Q: What is the target?

A: It is a DUF1798 family protein from Bacillaceae, possibly a single domain of the full protein. The site is mostly helical, with an adjoining loop.

Q: The target sequence is: MENYEKLIKLTNMLKTFNNKCIGILEQRKELTHVEVDFYREVYPFANEVNKILDMWKTNAFQWINEQNPKYIYPLQIESTIENLQTLSVQVFYNEGKGKRLLNLHQSVDYLLNAMISELKEK

The starting binder is an antibody Fv: VH: EVQLVESGGGLVQPGGSLRLSCAASGFTFSDYAMSWVRQAPGKGLEWVSLITRGGSNAYYADSVKGRFTISRDNSKNTLYLQMNSLRAEDTAVYYCARIARVGLSFPMDVWGQGTLVTVSS VL: DIQMTQSPSSLSASVGDRVTITCQASQDIHTFLNWYQQKPGKAPKLLIYDASKLQTGVPSRFSGSGSGTDFTFTISSLQPEDIATYYCQQLVDRSATFGQGTKVEIK

How do they meet?

A: With each chain numbered sequentially, the heavy-chain loops lie against helical target residues including Gln76, Glu82 and Tyr110, while the light-chain loops cover target Lys70 to Pro74. These structures, and every change in binding, are computed rather than measured. Each candidate is built on the best design so far, called the template.

Q: Could you help me understand how heavy-chain R53Y affects recognition of the target?

A: Predicted recognition looks essentially the same. Arginine at this CDR-H2 position rests against target Glu82, and tyrosine does likewise, suggesting that the positive charge adds little here. The template stays.

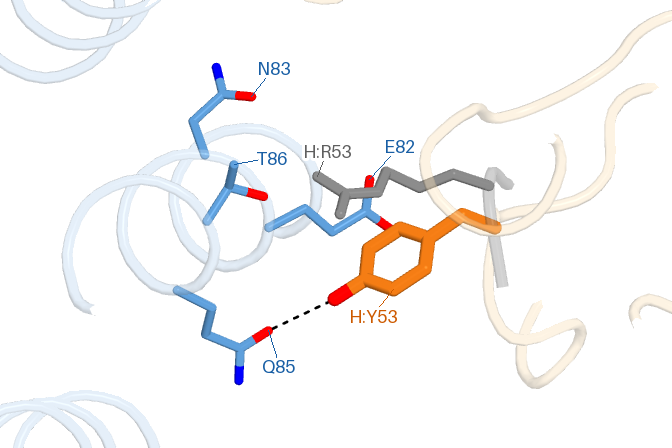
Heavy-chain R53Y, with the old side chain gray, the new one orange, and target Glu82, Asn83, Gln85 and Thr86 blue. These views use one predicted model apiece and draw its polar contacts as dashes; a bond that most other predictions lack is treated as absent in the text.

Q: Would heavy-chain G103S disrupt binding?

A: No, modelled binding looks undisturbed. The CDR-H3 glycine's backbone hydrogen-bonds to target Ser107, whereas serine finds no lasting contact. A new salt bridge between light-chain Arg94 and target Glu78 may compensate. The substitution is not kept.

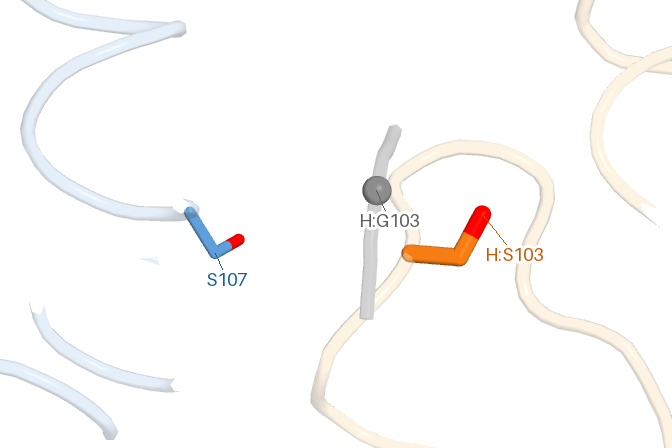
Heavy-chain G103S beside target Ser107.

Q: Does light-chain L91Y weaken or strengthen binding?

A: It weakens predicted binding. This CDR-L3 leucine only grazes target Leu75. Tyrosine may be too bulky, but the candidate cannot be placed reliably on the target, so that is conjecture.

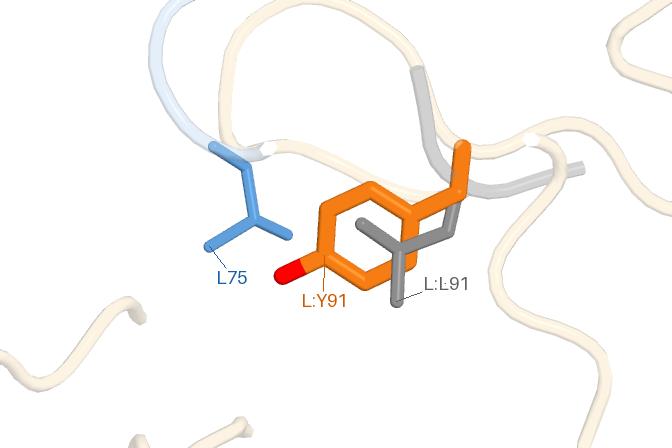
Light-chain L91Y beside target Leu75.

Q: Does heavy-chain G103A weaken the interaction?

A: Yes, the computed interaction weakens. The candidate's structure is too uncertain to show what becomes of glycine's backbone bond to target Ser107. Since the larger serine is tolerated, size alone does not explain the result.

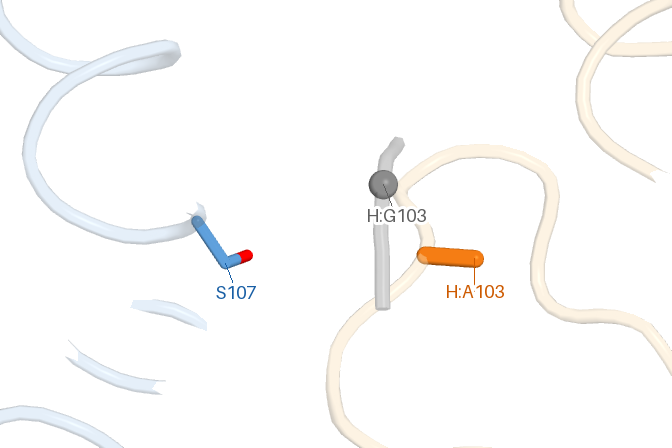
Heavy-chain G103A beside target Ser107.

Q: I wonder what heavy-chain L104G does to recognition.

A: Recognition is predicted to suffer. This CDR-H3 leucine nestles against target Gln76, Tyr110 and Leu111. No dependable arrangement emerges for glycine, but removing the side chain probably sacrifices that largely hydrophobic packing.

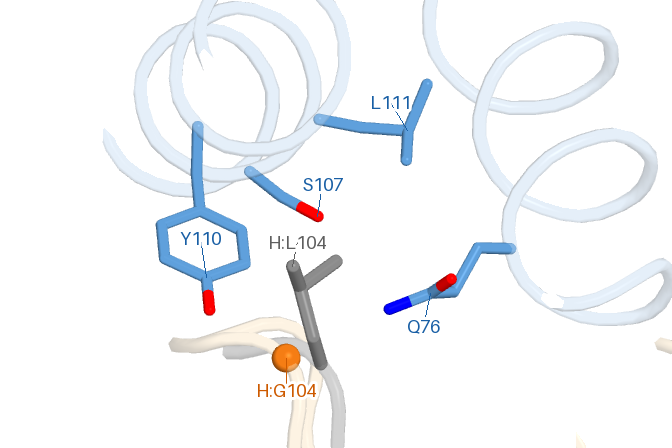
Heavy-chain L104G with target Gln76, Ser107, Tyr110 and Leu111.

Q: Would heavy-chain Y59H disrupt binding?

A: Yes, predicted binding is impaired. In this template, the CDR-H2 tyrosine only brushes target Leu75 and Glu78, and histidine's placement is uncertain, so the contacts offer no clear cause.

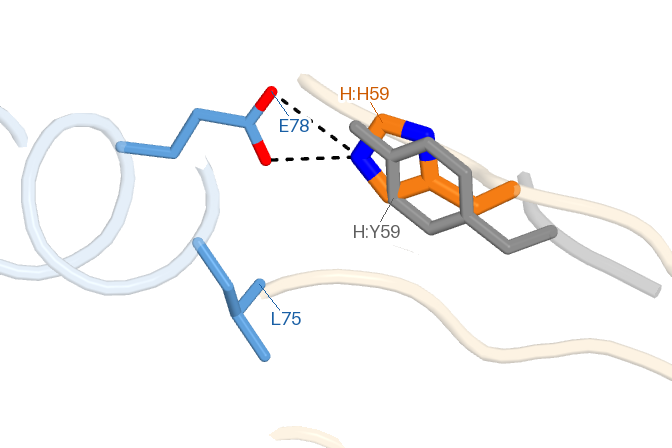
Heavy-chain Y59H with target Leu75 and Glu78.

Q: Does light-chain F32W strengthen binding or weaken it?

A: It weakens modelled binding. The CDR-L1 phenylalanine lies against target Tyr73 and Gln76. Tryptophan's larger ring system may fit that space poorly, though there is no trustworthy structure to confirm it.

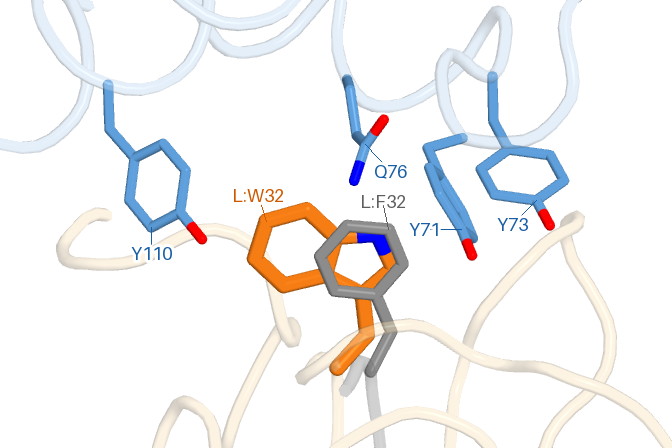
Light-chain F32W with target Tyr71, Tyr73, Gln76 and Tyr110.

Q: Do heavy-chain Y59F and light-chain V92F together weaken the interaction?

A: Yes, the pair is predicted to weaken it. The first removes a hydroxyl near target Leu75 and Glu78, and the second enlarges a CDR-L3 valine that sits against target Tyr73. The new contacts are uncertain, and this candidate cannot separate the two effects. The starting design remains the template.

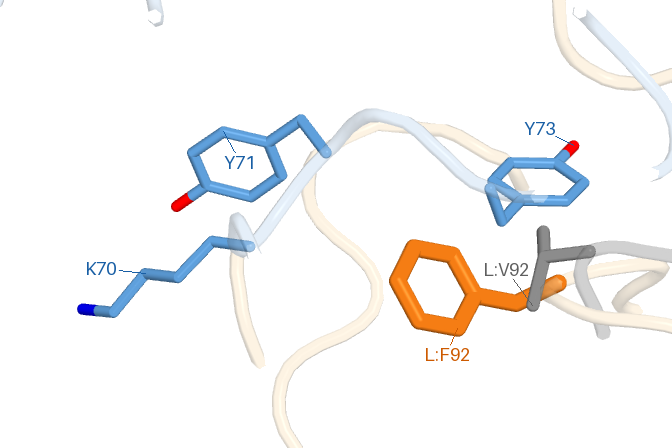
Light-chain V92F with target Lys70, Tyr71 and Tyr73.

Q: How do heavy-chain R53Q and R101P together affect recognition?

A: Predicted recognition improves, and this candidate becomes the template. Where heavy-chain Arg53 simply leans on target Glu82, glutamine makes a backbone hydrogen bond with it and also hydrogen-bonds to target Ser79 and Asn83. In CDR-H3, heavy-chain Arg101 hydrogen-bonds to target Asn83 and Thr86, but sits near the like charge of target Arg100. Proline gives up those bonds and rests against target Leu104.

Elsewhere, heavy-chain Thr52 and the Gly54 backbone gain hydrogen bonds to target Glu82, and light-chain Arg94 forms a salt bridge with target Glu78. Heavy-chain Gly103 loses its bond to target Ser107. Less repulsion and a richer polar network are plausible reasons for the gain, but neither substitution can be credited alone.

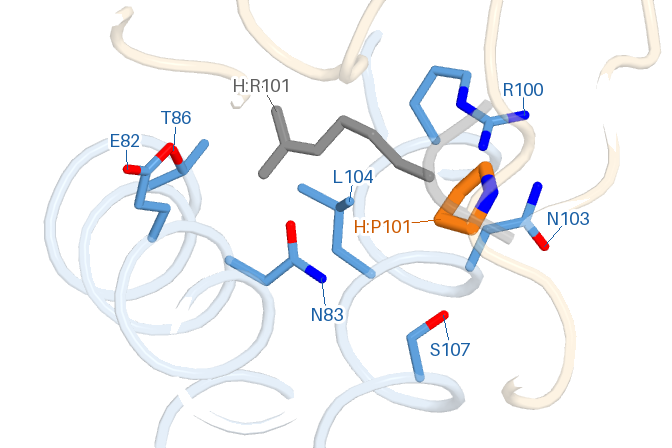
Heavy-chain R101P with target residues including Asn83, Thr86, Arg100 and Leu104.

Q: Would heavy-chain N57F disrupt binding?

A: No, computed binding looks undisturbed. The CDR-H2 asparagine skims target Glu78 and Glu82, while phenylalanine presses against both and target Lys57. Heavy-chain Ser56 and Tyr59 also gain contacts, but packing is lost between heavy-chain Leu104 and target Leu111, and between light-chain Phe32 and target Tyr71. The gains and losses may cancel, and the template keeps asparagine.

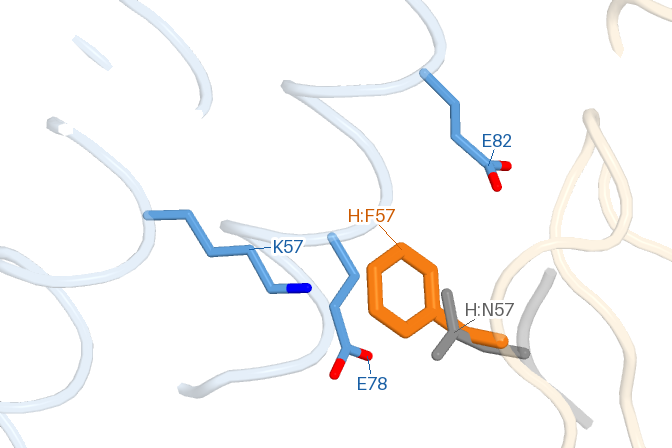
Heavy-chain N57F with target Lys57, Glu78 and Glu82.

Q: Does heavy-chain P107Y weaken or strengthen binding?

A: It strengthens predicted binding and joins the template. Neither proline nor tyrosine at this CDR-H3 position touches the target consistently. However, heavy-chain Leu104 gains a backbone hydrogen bond to target Gln76 and packing against target Ala114, while light-chain Asp28 and Leu91 lose packing against target Tyr71 and Leu75, respectively. The benefit is probably indirect, perhaps because replacing a rigid proline lets the loop settle differently.

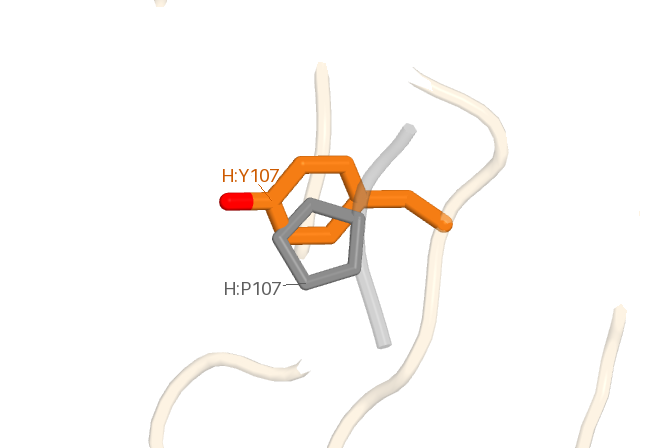
Heavy-chain P107Y, with no target residue near enough to be drawn.

Q: Does light-chain F32L weaken the interaction?

A: Yes, the modelled interaction weakens greatly. Leucine still meets target Tyr73, as phenylalanine does, and heavy-chain Tyr59 gains packing against target Glu78, so the contacts do not account for such a drop. With tryptophan also unfavorable, the position may need a flat aromatic ring of phenylalanine's size.

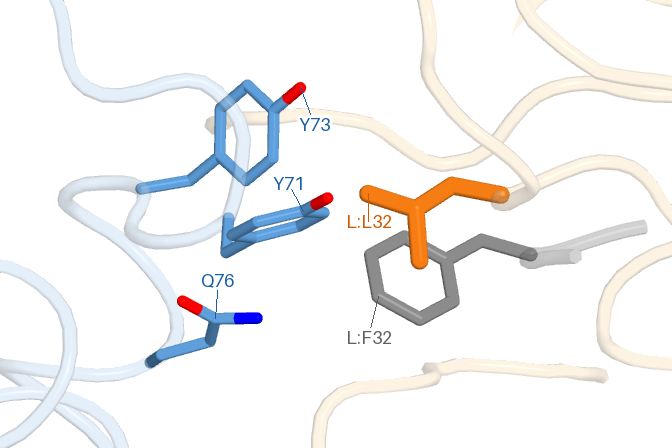
Light-chain F32L with target Tyr71, Tyr73 and Gln76.

Q: Can you explain the effect of heavy-chain G54R on recognition?

A: Recognition is expected to improve. Arginine keeps the CDR-H2 glycine's backbone hydrogen bond to target Glu82, lies along target Glu82 and Gln85, and hydrogen-bonds to target Gln85 and Thr86. Its long side chain, tipped with hydrogen-bond donors, seems to reach polar surface that glycine leaves unused. This candidate becomes the template.

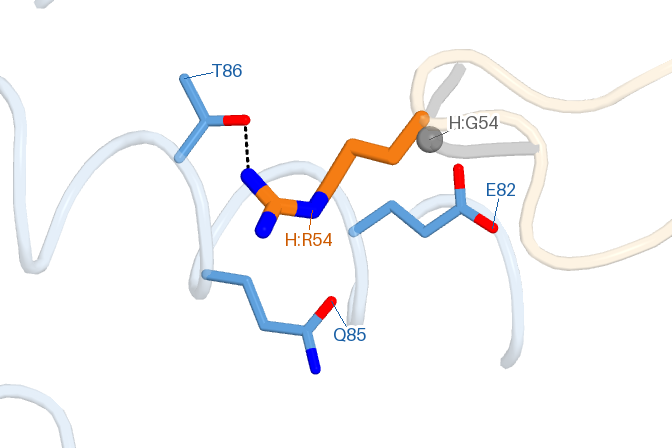
Heavy-chain G54R with target Glu82, Gln85 and Thr86.

Q: Would heavy-chain Y59F on its own disrupt binding?

A: Yes, predicted binding is weaker. In the current template, the tyrosine hydrogen-bonds to target Glu78, whereas phenylalanine makes only glancing contact with target Leu75 and Glu78. Heavy-chain Leu50 gains packing against target Leu75, and heavy-chain Gln53 loses it against target Ser79. The missing hydroxyl is the likely cause. Histidine's earlier result suggests that not just any polar ring will serve.

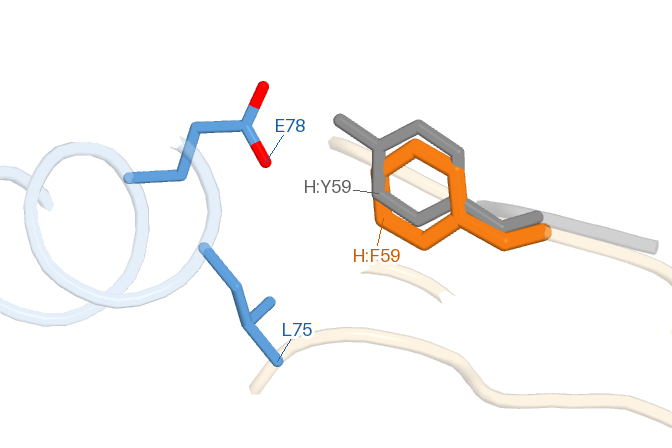
Heavy-chain Y59F with target Leu75 and Glu78.

Q: Do heavy-chain P101T and L104F together weaken or strengthen binding?

A: They sharply weaken computed binding. The proline now only brushes target Ser107, and threonine has no stable contact. Phenylalanine retains leucine's backbone bond to target Gln76 and its packing against target Tyr110, Leu111 and Ala114, and adds packing against Gln76. Heavy-chain Ser56 gains a backbone bond to target Glu82, while heavy-chain Gln53 loses packing against target Ser79. These modest shifts leave the large loss unexplained, and neither substitution can be singled out. The template stays.

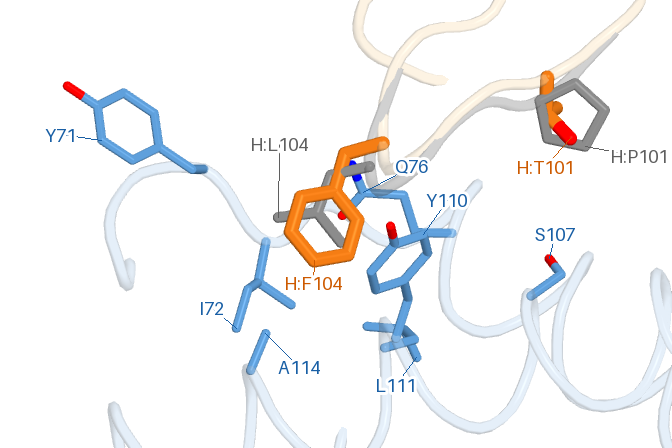
Heavy-chain P101T and L104F with target residues including Gln76, Ser107, Tyr110, Leu111 and Ala114.

Q: Which design is best overall?

A: The one carrying heavy-chain R53Q, G54R, R101P and P107Y, with no light-chain changes. It is predicted to bind far better than the starting design, and its interface is modelled with confidence.

Its sequence is: VH: EVQLVESGGGLVQPGGSLRLSCAASGFTFSDYAMSWVRQAPGKGLEWVSLITQRGSNAYYADSVKGRFTISRDNSKNTLYLQMNSLRAEDTAVYYCARIAPVGLSFYMDVWGQGTLVTVSS VL: DIQMTQSPSSLSASVGDRVTITCQASQDIHTFLNWYQQKPGKAPKLLIYDASKLQTGVPSRFSGSGSGTDFTFTISSLQPEDIATYYCQQLVDRSATFGQGTKVEIK

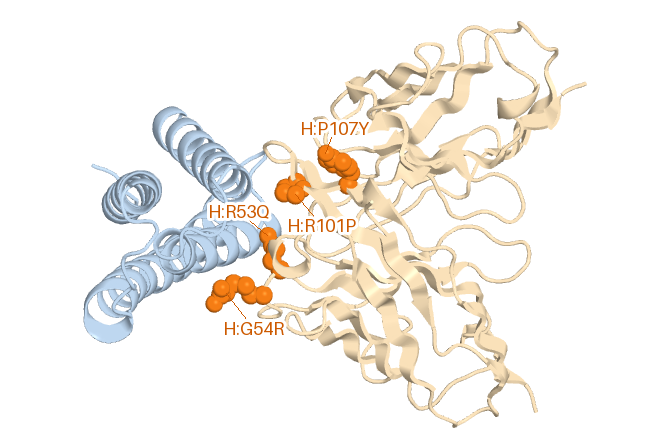
The final complex, with the target pale blue, the binder pale orange, and side chains that differ from the start as orange spheres.

Q: What does this target want from a binder?

A: The predictions favor hydrogen-bonding partners along the target's polar stretch from Glu78 to Thr86, supplied by heavy-chain Thr52, Gln53, Arg54, Asn57 and Tyr59. They also favor hydrophobic packing, with heavy-chain Leu104 against target Tyr110, Leu111 and Ala114, and light-chain Phe32 against target Tyr71 and Tyr73. Heavy-chain Pro101 is favored when introduced with Gln53, and heavy-chain Tyr107 apparently helps indirectly.

Heavy-chain Phe106 and light-chain His30 and Val92 add packing. Salt bridges join heavy-chain Asp31 to target Arg100, light-chain Asp28 to target Lys70, and light-chain Arg94 to target Glu78, though none of these supporting positions is tested alone.

The predictions disfavor heavy-chain G103A, L104G, Y59H and Y59F, and light-chain L91Y, F32W and F32L. They also disfavor heavy-chain P101T paired with L104F, and light-chain V92F paired with heavy-chain Y59F. Extra aromatic bulk at the interface brings no predicted gain in these candidates, even where it adds contacts.